Redesigning a minibinder against a DUF3558 domain-containing protein

The surface this minibinder covered on its target, a DUF3558 domain-containing protein, was a stretch of beta strands bordered by loops and helices, with hydrophobic, polar and charged residues side by side. The binder had 69 residues and three helices. All structures and outcomes here came from computation, and none from experiment.

Target sequence: MAGKRRIGAVLLALAACSSPGVPPSPWPADAVRDLLESDPAARTALLGTTGGPVYCGVDVLGGSADGRYAYVWADCGTFVRRDGVVEPGTGVSAPVRIDTTERTVELPGDGAAYAVGVRRLFPPELVDRLFQQDVTVDRTQAELLDRAVADLGGG

Starting binder sequence: DPPLQGEIEWIILMLQFFAESSSPDNRKRFRRVLKEAKEDLEEFKNQDPELHEEFVREVEPLIAKFEKN

Predicted complex (target, then binder):
Amino acid sequence: MAGKRRIGAVLLALAACSSPGVPPSPWPADAVRDLLESDPAARTALLGTTGGPVYCGVDVLGGSADGRYAYVWADCGTFVRRDGVVEPGTGVSAPVRIDTTERTVELPGDGAAYAVGVRRLFPPELVDRLFQQDVTVDRTQAELLDRAVADLGGG
Amino acid sequence: DPPLQGEIEWIILMLQFFAESSSPDNRKRFRRVLKEAKEDLEEFKNQDPELHEEFVREVEPLIAKFEKN
């Protein structure tokens, strides 16, 4: 019946580095982060319309054999200052395919379209990991908050 | 708008991070994020009840941890 786990917030990851057979990404995590944070189309695909800076943590999962695509898990969010405290705004934690030739990004769809999107965008060797959600960005939330506090001040 | 599943995962990750801290700012952040998430729950409960149930299940222990700190 139904039993698929769709939220992966608990414990994982004895096998975090066990996807051999996926080629390396053509871009390092920092290059992907810079694109996701700065490119207006990427920011829209991740978060929709945003009014302020976007901060991303990126875990590189691999790349395509021809060197065109990078596959990552991205945690991206905005922050706002309210009553002297910088607080999270809108955010997303999701798998992302980057076309490094066109400099475009795609995410799987939502609801039922998520599974179709994962199979369409990612090589088969990654699909099972993505459905099990045993891929996580190393706990970057503190780093993203620290960057936002430095930029927005106050806390 | 971010995909709903990804947005909810982000919320849970933020609540986890804030629940582990005793700093006054992180306690305020936890309360705000939780309040806004609860407001969103009514909107998606009928659209995706399984995701709603998973969210509630994941958040309950975080609330308990926050209240003990």
């Amino acid at each position: 019946m139904a039993g698929k786990r769709r939220i992966g917030a608990v414990l994982l990851a004895l096998a975090a580095c066990s996807s051999p057979g996926v080629p390396p990404s053509p871009w390092p995590a920092d290059a992907v982060r810079d694109l996701l944070e700065s490119d207006p189309a990427a920011r829209t695909a991740l978060l929709g319309t945003t009014g302020g800076p976007v901060y991303c943590g990126v875990d590189v999962l691999g790349g395509s054999a021809d060197g065109r695509y990078a596959y990552v898990w991205a945690d991206c969010g905005t922050f706002v200052r309210r009553d002297g405290v910088v607080e999270p705004g809108t955010g997303v934690s999701a798998p992302v395919r980057i076309d490094t030739t066109e400099r475009t990004v795609e995410l799987p769809g939502d609801g039922a379209a998520y599974a179709v999107g994962v199979r369409r965008l990612f090589p088969p060797e990654l699909v099972d990991r993505l459905f099990q959600q045993d891929v996580t960005v190393d706990r970057t939330q503190a780093e993203l908050l620290d960057r936002a506090v430095a930029d927005l001040g106050g806390g | 708008d971010p995909p709903l599943q990804g947005e909810i995962e982000w919320i849970i990750l933020m609540l986890q991070f804030f629940a582990e801290s005793s700093s006054p700012d992180n306690r305020k952040r936890f309360r705000r994020v939780l309040k806004e998430a609860k407001e969103d729950l009514e909107e998606f409960k009928n659209q995706d009840p399984e995701l709603h149930e998973e969210f509630v299940r994941e958040v309950e222990p975080l609330i308990a941890k926050f209240e003990k700190n």

In the starting model, the binder's first helix laid Trp10 across the target's strands, its second helix met the target from Arg82 to Pro88, and its third touched target Arg6 and Ile7. Each design was made from the running best, initially this sequence. Substitutions always refer to the binder, and their contact partners to the target.

1. Leu13Ser, Arg32Asp and Glu54Gln changed a residue in each helix. Leu13 had rested against target Gln141, Arg32 had paired with Glu87, and Glu54 had hydrogen-bonded to the backbone of Arg6 and Ile7. The model said the substitutions greatly weakened the interface. No reliable pose emerged, though an aspartate facing target Glu87 could have turned attraction into repulsion.

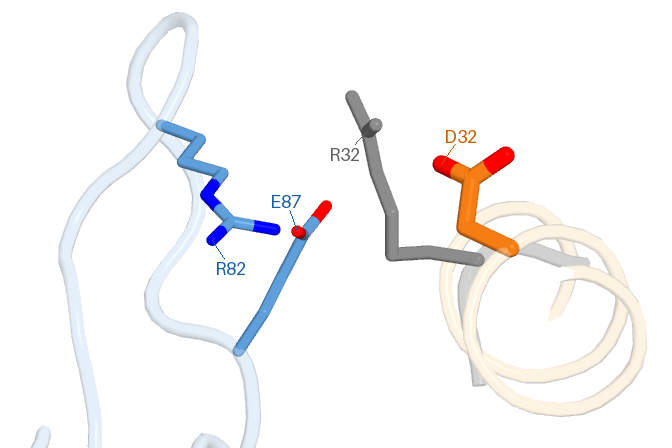
Arg32Asp overlaid on the earlier pose near target Arg82 and Glu87, with the old side chain gray, the new one orange and target residues blue. Dashes in these pictures mark polar contacts in a single prediction; the text counts only contacts that most of the models share.

2. Leu13Asn, Glu20Tyr, Asn26Tyr and Arg29Trp came next. Leu13 had met target Gln141, Glu20 and Asn26 had only grazed the surface, and Arg29 had hydrogen-bonded to the backbone of Val86 and Gly155. The variant was predicted to perform far worse than the running best. Its placement was uncertain, but tryptophan probably could not reproduce arginine's bonds.

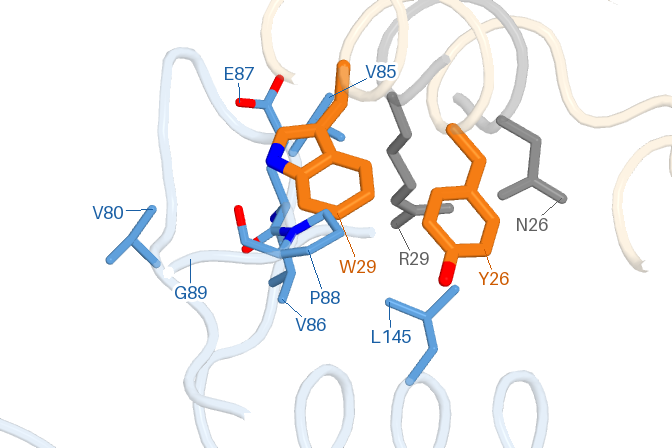
Arg29Trp and Asn26Tyr overlaid on the earlier pose near target Val85, Val86 and Leu145.

3. Leu13Ile, Arg32His and Glu58Asp altered the contact with target Gln141, the salt bridge to Glu87 and a faint touch on Arg5 and Ile7. Set against the running best, this was a much weaker predicted binder. Ile13 and His32 kept their neighbors, but the bridge disappeared and binder Pro2 left target Leu47, Thr90 and Val92. Either loss may have contributed.

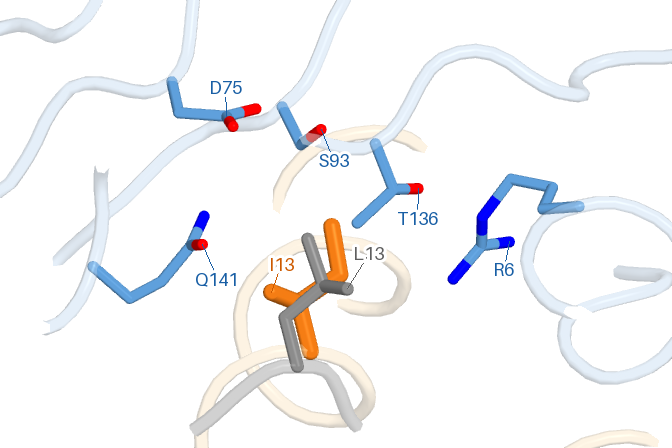
Leu13Ile near target Asp75, Ser93 and Gln141.

4. Pro3Glu, Glu9Thr, Asp25Glu and Arg29Val replaced residues that had touched target Leu107, Gly8, Val85 and Val86, respectively. Relative to the running best, computed affinity fell sharply. The model could not place the binder with confidence, although valine's inability to make Arg29's side-chain hydrogen bonds offered one explanation.

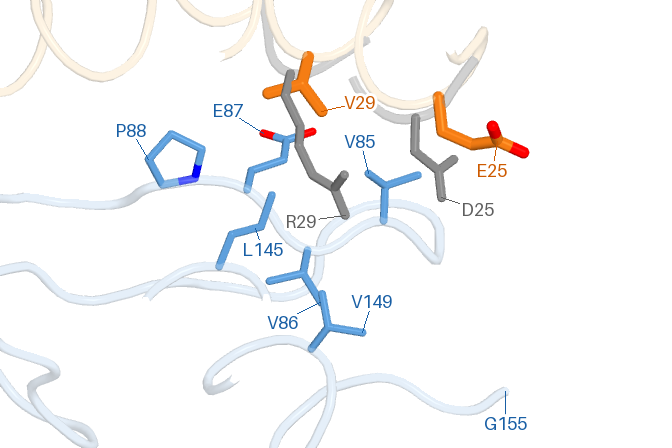
Arg29Val and Asp25Glu near target Val85, Val86 and Gly155.

5. Asp48Glu, Glu54Gln and Glu58Tyr lay in or just before the third helix. Asp48 had formed a salt bridge with target Arg6, Glu54 had held Arg6 and Ile7, and Glu58 had brushed Ile7. The prediction was greatly reduced binding. Without a trustworthy pose, the contacts could not explain why.

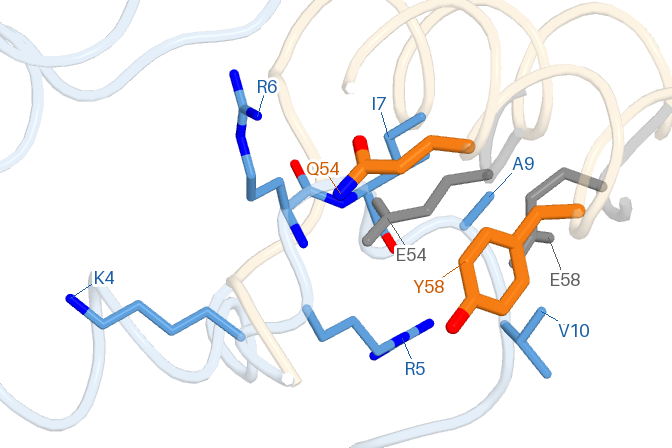
Glu54Gln and Glu58Tyr overlaid on the earlier pose near target Arg5, Arg6 and Ile7.

6. Leu13Met, Gln16Trp, Lys28Arg and Arg29Ser were combined. Leu13 had touched target Gln141 and Arg29 had lain against Val85 and Leu145, while Gln16 and Lys28 had made little or no contact. According to the model, the interface became much weaker. No dependable pose resulted, and shortening Arg29 was only one possible cause.

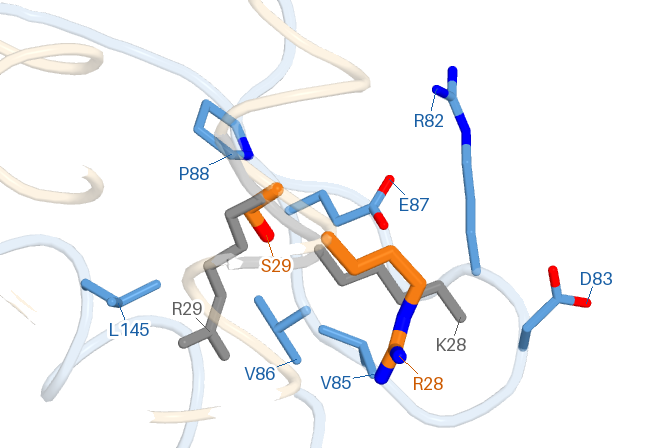
Arg29Ser and Lys28Arg overlaid on the earlier pose near target Val85, Glu87 and Leu145.

7. Glu9Arg and Leu13Lys, in the first helix, came with Gln47Ile. Glu9 had contacted target Gly8 and Ser93, Leu13 had touched Gln141, and Gln47 had lacked a regular partner. The variant was predicted to outperform the running best, and all three substitutions were carried forward. Arg9 lay against target Trp73 and bonded to the Ser93 backbone, while Lys13 formed a salt bridge with Asp75 and a hydrogen bond with Ser93. Ile47 found no lasting contact. Giving target Asp75 a positive partner plausibly helped, though no substitution was tested alone.

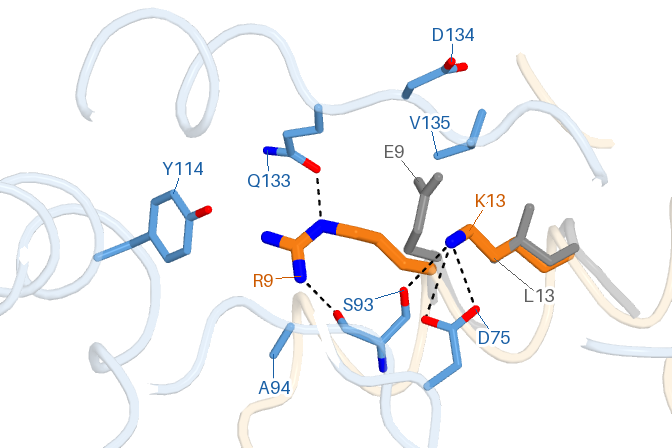
Glu9Arg and Leu13Lys near target Asp75, Ser93 and Gln133.

8. Asp1Ile, Arg9Asn, Trp10Gln and Arg32Tyr followed. Asp1 had skimmed target Gly48, Arg9 had met Trp73, and Arg32 had paired with Asp83 and Glu87. Trp10 had covered Asp75, Cys76, Gly77, Phe79, Gly91, Val92 and Leu144. Beside the running best, this was a far weaker binder in the model. Its pose was unresolved, but glutamine seemed unlikely to fill the tryptophan's broad footprint.

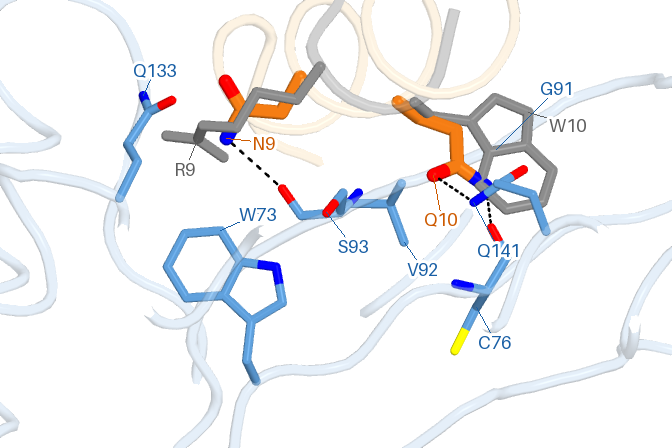
Trp10Gln and Arg9Asn near target Trp73, Cys76 and Val92.

9. Glu7Leu, Arg9Leu, Met14Tyr and Phe18Ile all fell in the first helix. Glu7 had grazed target Gly91, Arg9 had met Trp73 and Ser93, Met14 had touched Phe79, Pro88 and Gln141, and Phe18 had shared Pro88. Predicted affinity was lowered. Both leucines found contacts, but Tyr14 kept only Pro88, Ile18 disengaged, and binder Trp10 lost target Phe79 and Leu144. Looser hydrophobic packing may have been responsible.

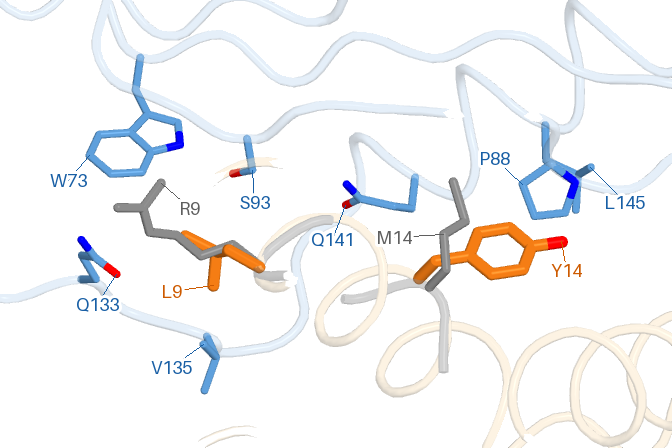
Arg9Leu and Met14Tyr near target Trp73, Pro88 and Gln141.

10. Gln5Tyr, Arg9Asp and Phe18Gln replaced residues that had bonded to target Gly111, leaned on Trp73 and touched Pro88, respectively. The computed verdict was reduced binding. Tyr5 spread over the target loop from Pro108 to Asp110, and Asp9 bonded to Ser93. However, Gln18 lost Pro88, and the second helix lost salt bridges to target Arg82 and Asp83, which perhaps outweighed those gains.

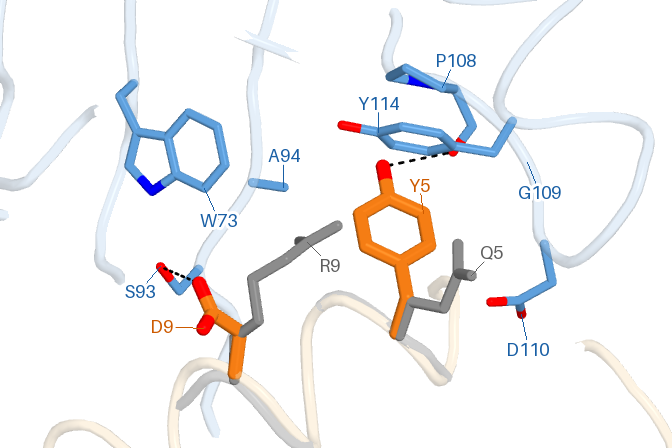
Gln5Tyr and Arg9Asp near target Ser93, Pro108 and Asp110.

11. Gln5Asn, Lys13Arg, Met14Ser and Gln16Asn ran along the first helix. Gln5 had bonded to target Asp110 and Gly111, and Lys13 to Asp75 and Ser93, while Met14 had met Phe79 and Gln16 had touched Val137. The model said the interface weakened. Arg13 kept the salt bridge but lost Ser93, Ser14 bonded to Gln141, Asn5 lost its hydrogen bonds, and Asn16 lost contact. The shorter amides may have lacked the reach.

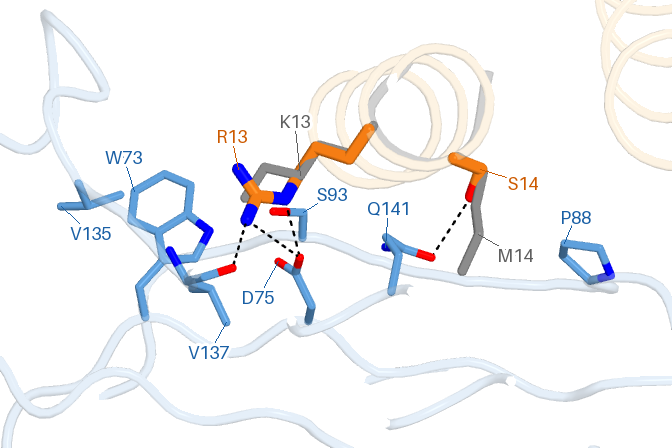
Lys13Arg and Met14Ser near target Asp75, Ser93 and Gln141.

12. Asp1Ser, Glu7Ile, Arg9Glu and Glu36Tyr changed two marginal residues, the arginine on target Trp73 and a salt bridge to Arg82. Against the target, the variant was predicted to perform on par with the running best, which stayed in place. Glu9 touched Ser93, and the other new residues made only glancing contacts. Tolerance of the original glutamate suggested that Lys13 had mattered more than Arg9 in design 7.

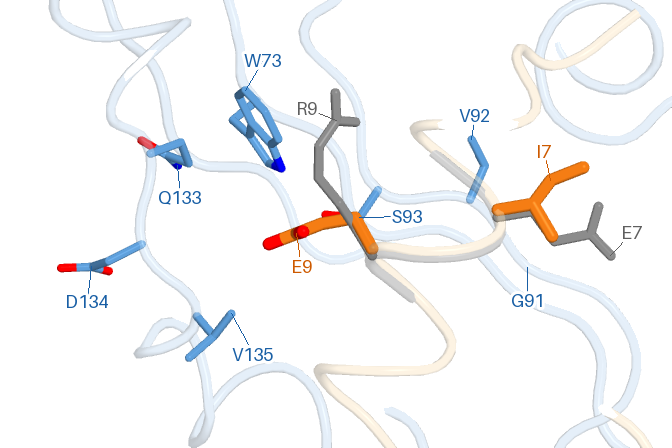
Arg9Glu and Glu7Ile near target Trp73, Gly91 and Ser93.

13. Phe17Leu, Asp25Ala and Asn46Lys were tried together. Phe17 had rested on target Gln141 and Ala142, Asp25 on Val85, and Asn46 on nothing consistently. Set against the running best, this was a roughly equivalent predicted binder, and it was not kept. Ala25 only brushed Val85, while Leu17 preserved the phenylalanine's contacts, so an aromatic ring seemed dispensable there.

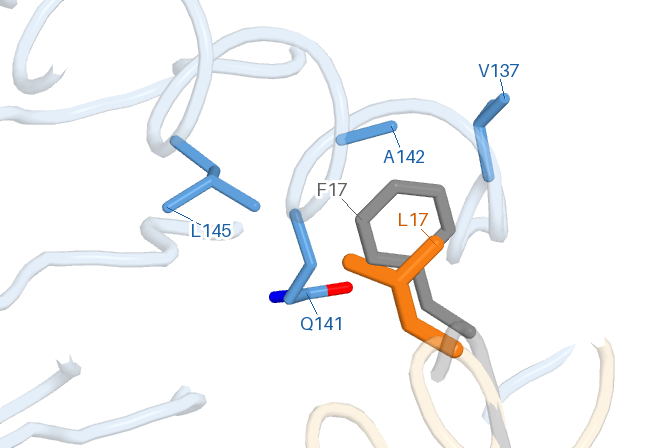
Phe17Leu near target Gln141, Ala142 and Leu145.

14. Asp1Gln, Pro3His and Glu7Asn, near the binder's amino terminus, joined Glu58Gln in the third helix. Pro3 had sat against target Val92 and Leu107, while the others had made little or no contact. Expected affinity rose, and this became the running best. Gln1 hydrogen-bonded to target Thr90, and the others bonded to target backbone: His3 at Ala45 and Pro108, Asn7 at Gly91, and Gln58 at Gln133 and Val135. Amides and histidine can donate hydrogen bonds to backbone carbonyls, unlike carboxylates or proline, which may explain the joint gain.

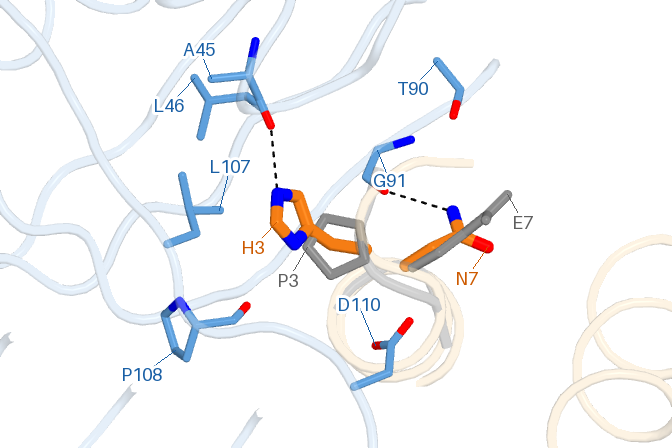
Pro3His and Glu7Asn near target Ala45, Gly91 and Pro108.

15. Met14Ser, Gln16Val, Lys28Arg and Arg32His spanned two helices. Met14 had touched target Phe79 and Pro88, Gln16 had bonded to Val135 and Val137, Lys28 had bonded to Arg82, and Arg32 had paired with Glu87. The model left interface strength about the same, so the running best stood. Ser14 and Val16 gave up contacts, but Arg28 bridged to Asp83 and Glu87, and His32 bonded to the Pro88 backbone, possibly in compensation.

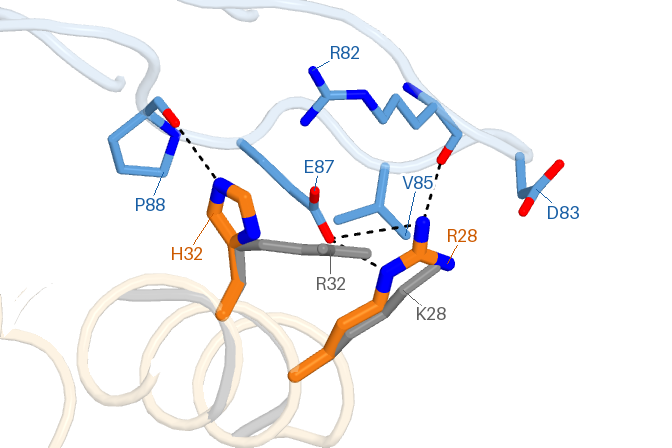
Lys28Arg and Arg32His near target Asp83, Glu87 and Pro88.

16. Trp10Val, Arg32Asn and Leu51Phe replaced the ring covering the target's strands, the salt bridge to Glu87 and a contact with Gln133. The variant's predicted performance fell far below the running best. Val10 reached Gly91 and Val92 but no longer Asp75 through Gly77, Phe79 or Leu144. Asn32 hydrogen-bonded to Glu87, and Phe51 lost contact. The uncovered strand surface seemed the likeliest cause.

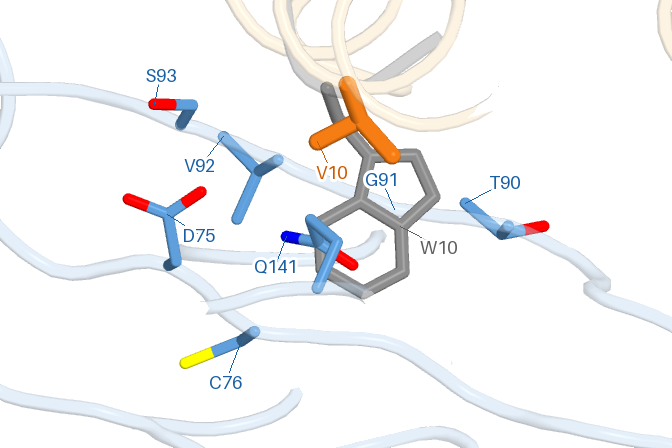
Trp10Val near target Asp75, Cys76, Gly91 and Val92.

17. Gln5Ile, Trp10His and Leu51Thr altered residues that had met target Gly111, the strand surface and Gln133, respectively. Compared with the running best, this was a weaker predicted binder. Ile5 still touched Gly111 but lost the hydrogen bond to it, Thr51 disengaged, and His10 retained only Gly91 and Val92. The smaller ring apparently could not stand in for tryptophan.

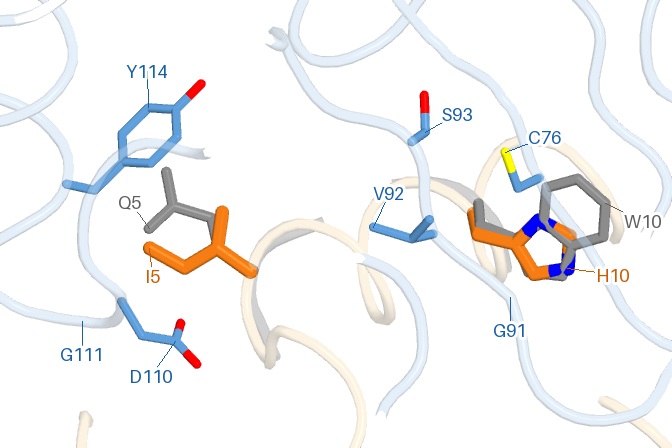
Trp10His and Gln5Ile near target Gly91, Val92 and Tyr114.

18. His3Val, Lys13Asn and Lys28His replaced residues that had bonded to target Ala45 and Pro108, to Asp75 and Ser93, and to Arg82, respectively. Modelled affinity dropped relative to the running best. Val3 shifted to Gly109 and Asp110, His28 bonded to Glu87, and Asn13 hydrogen-bonded to Asp75 and Ser93 without a salt bridge. The missing charge may have hurt, as may the backbone bonds lost at binder positions 3 and 16.

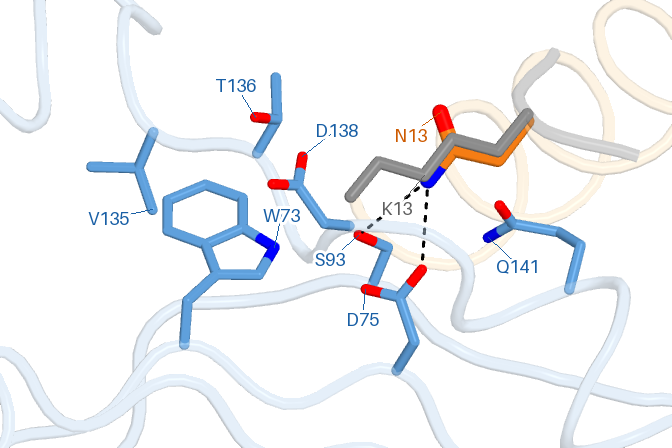
Lys13Asn near target Asp75, Ser93 and Gln141.

Design 14 was the overall best, with a confidently modelled interface and far better predicted binding than the start. It carried Glu9Arg, Leu13Lys and Gln47Ile from design 7, plus Asp1Gln, Pro3His, Glu7Asn and Glu58Gln.

Final binder sequence: QPHLQGNIRWIIKMLQFFAESSSPDNRKRFRRVLKEAKEDLEEFKNIDPELHEEFVRQVEPLIAKFEKN

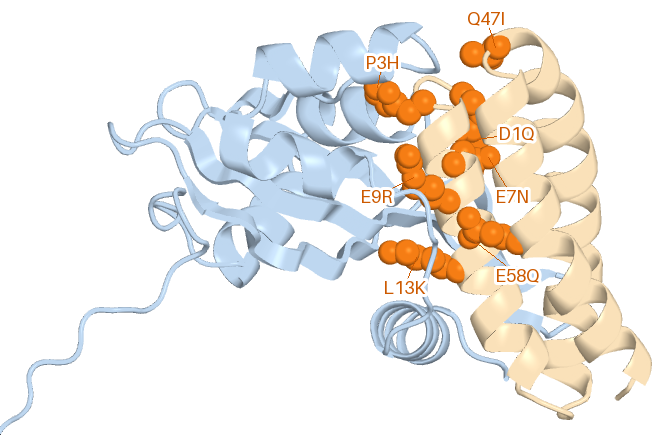
The final complex, with the target pale blue, the binder pale orange and side chains that differ from the start as orange spheres.

Because substitutions always came in groups, the lessons for single positions remained inferences. The predictions favored an interface built on the binder's first helix. Position 10 called for a large aromatic side chain, tryptophan, over the target's strands around Gly77, Phe79 and Val92. Position 13 did best with lysine, which reached both target Asp75 and Ser93. Around that core, the predictions favored hydrogen-bond donors at binder positions 1, 3, 5, 7 and 58, mostly facing target backbone, along with Arg29 beside target Val86, Phe18 on target Pro88 and a positive partner for target Glu87.

Binder positions 9, 14, 17 and 25 accepted some changes without a net predicted cost. The changes to avoid were shrinking Trp10 or replacing Gln5, Lys13, Phe18 or Arg29, since every design that did so was predicted to bind more weakly.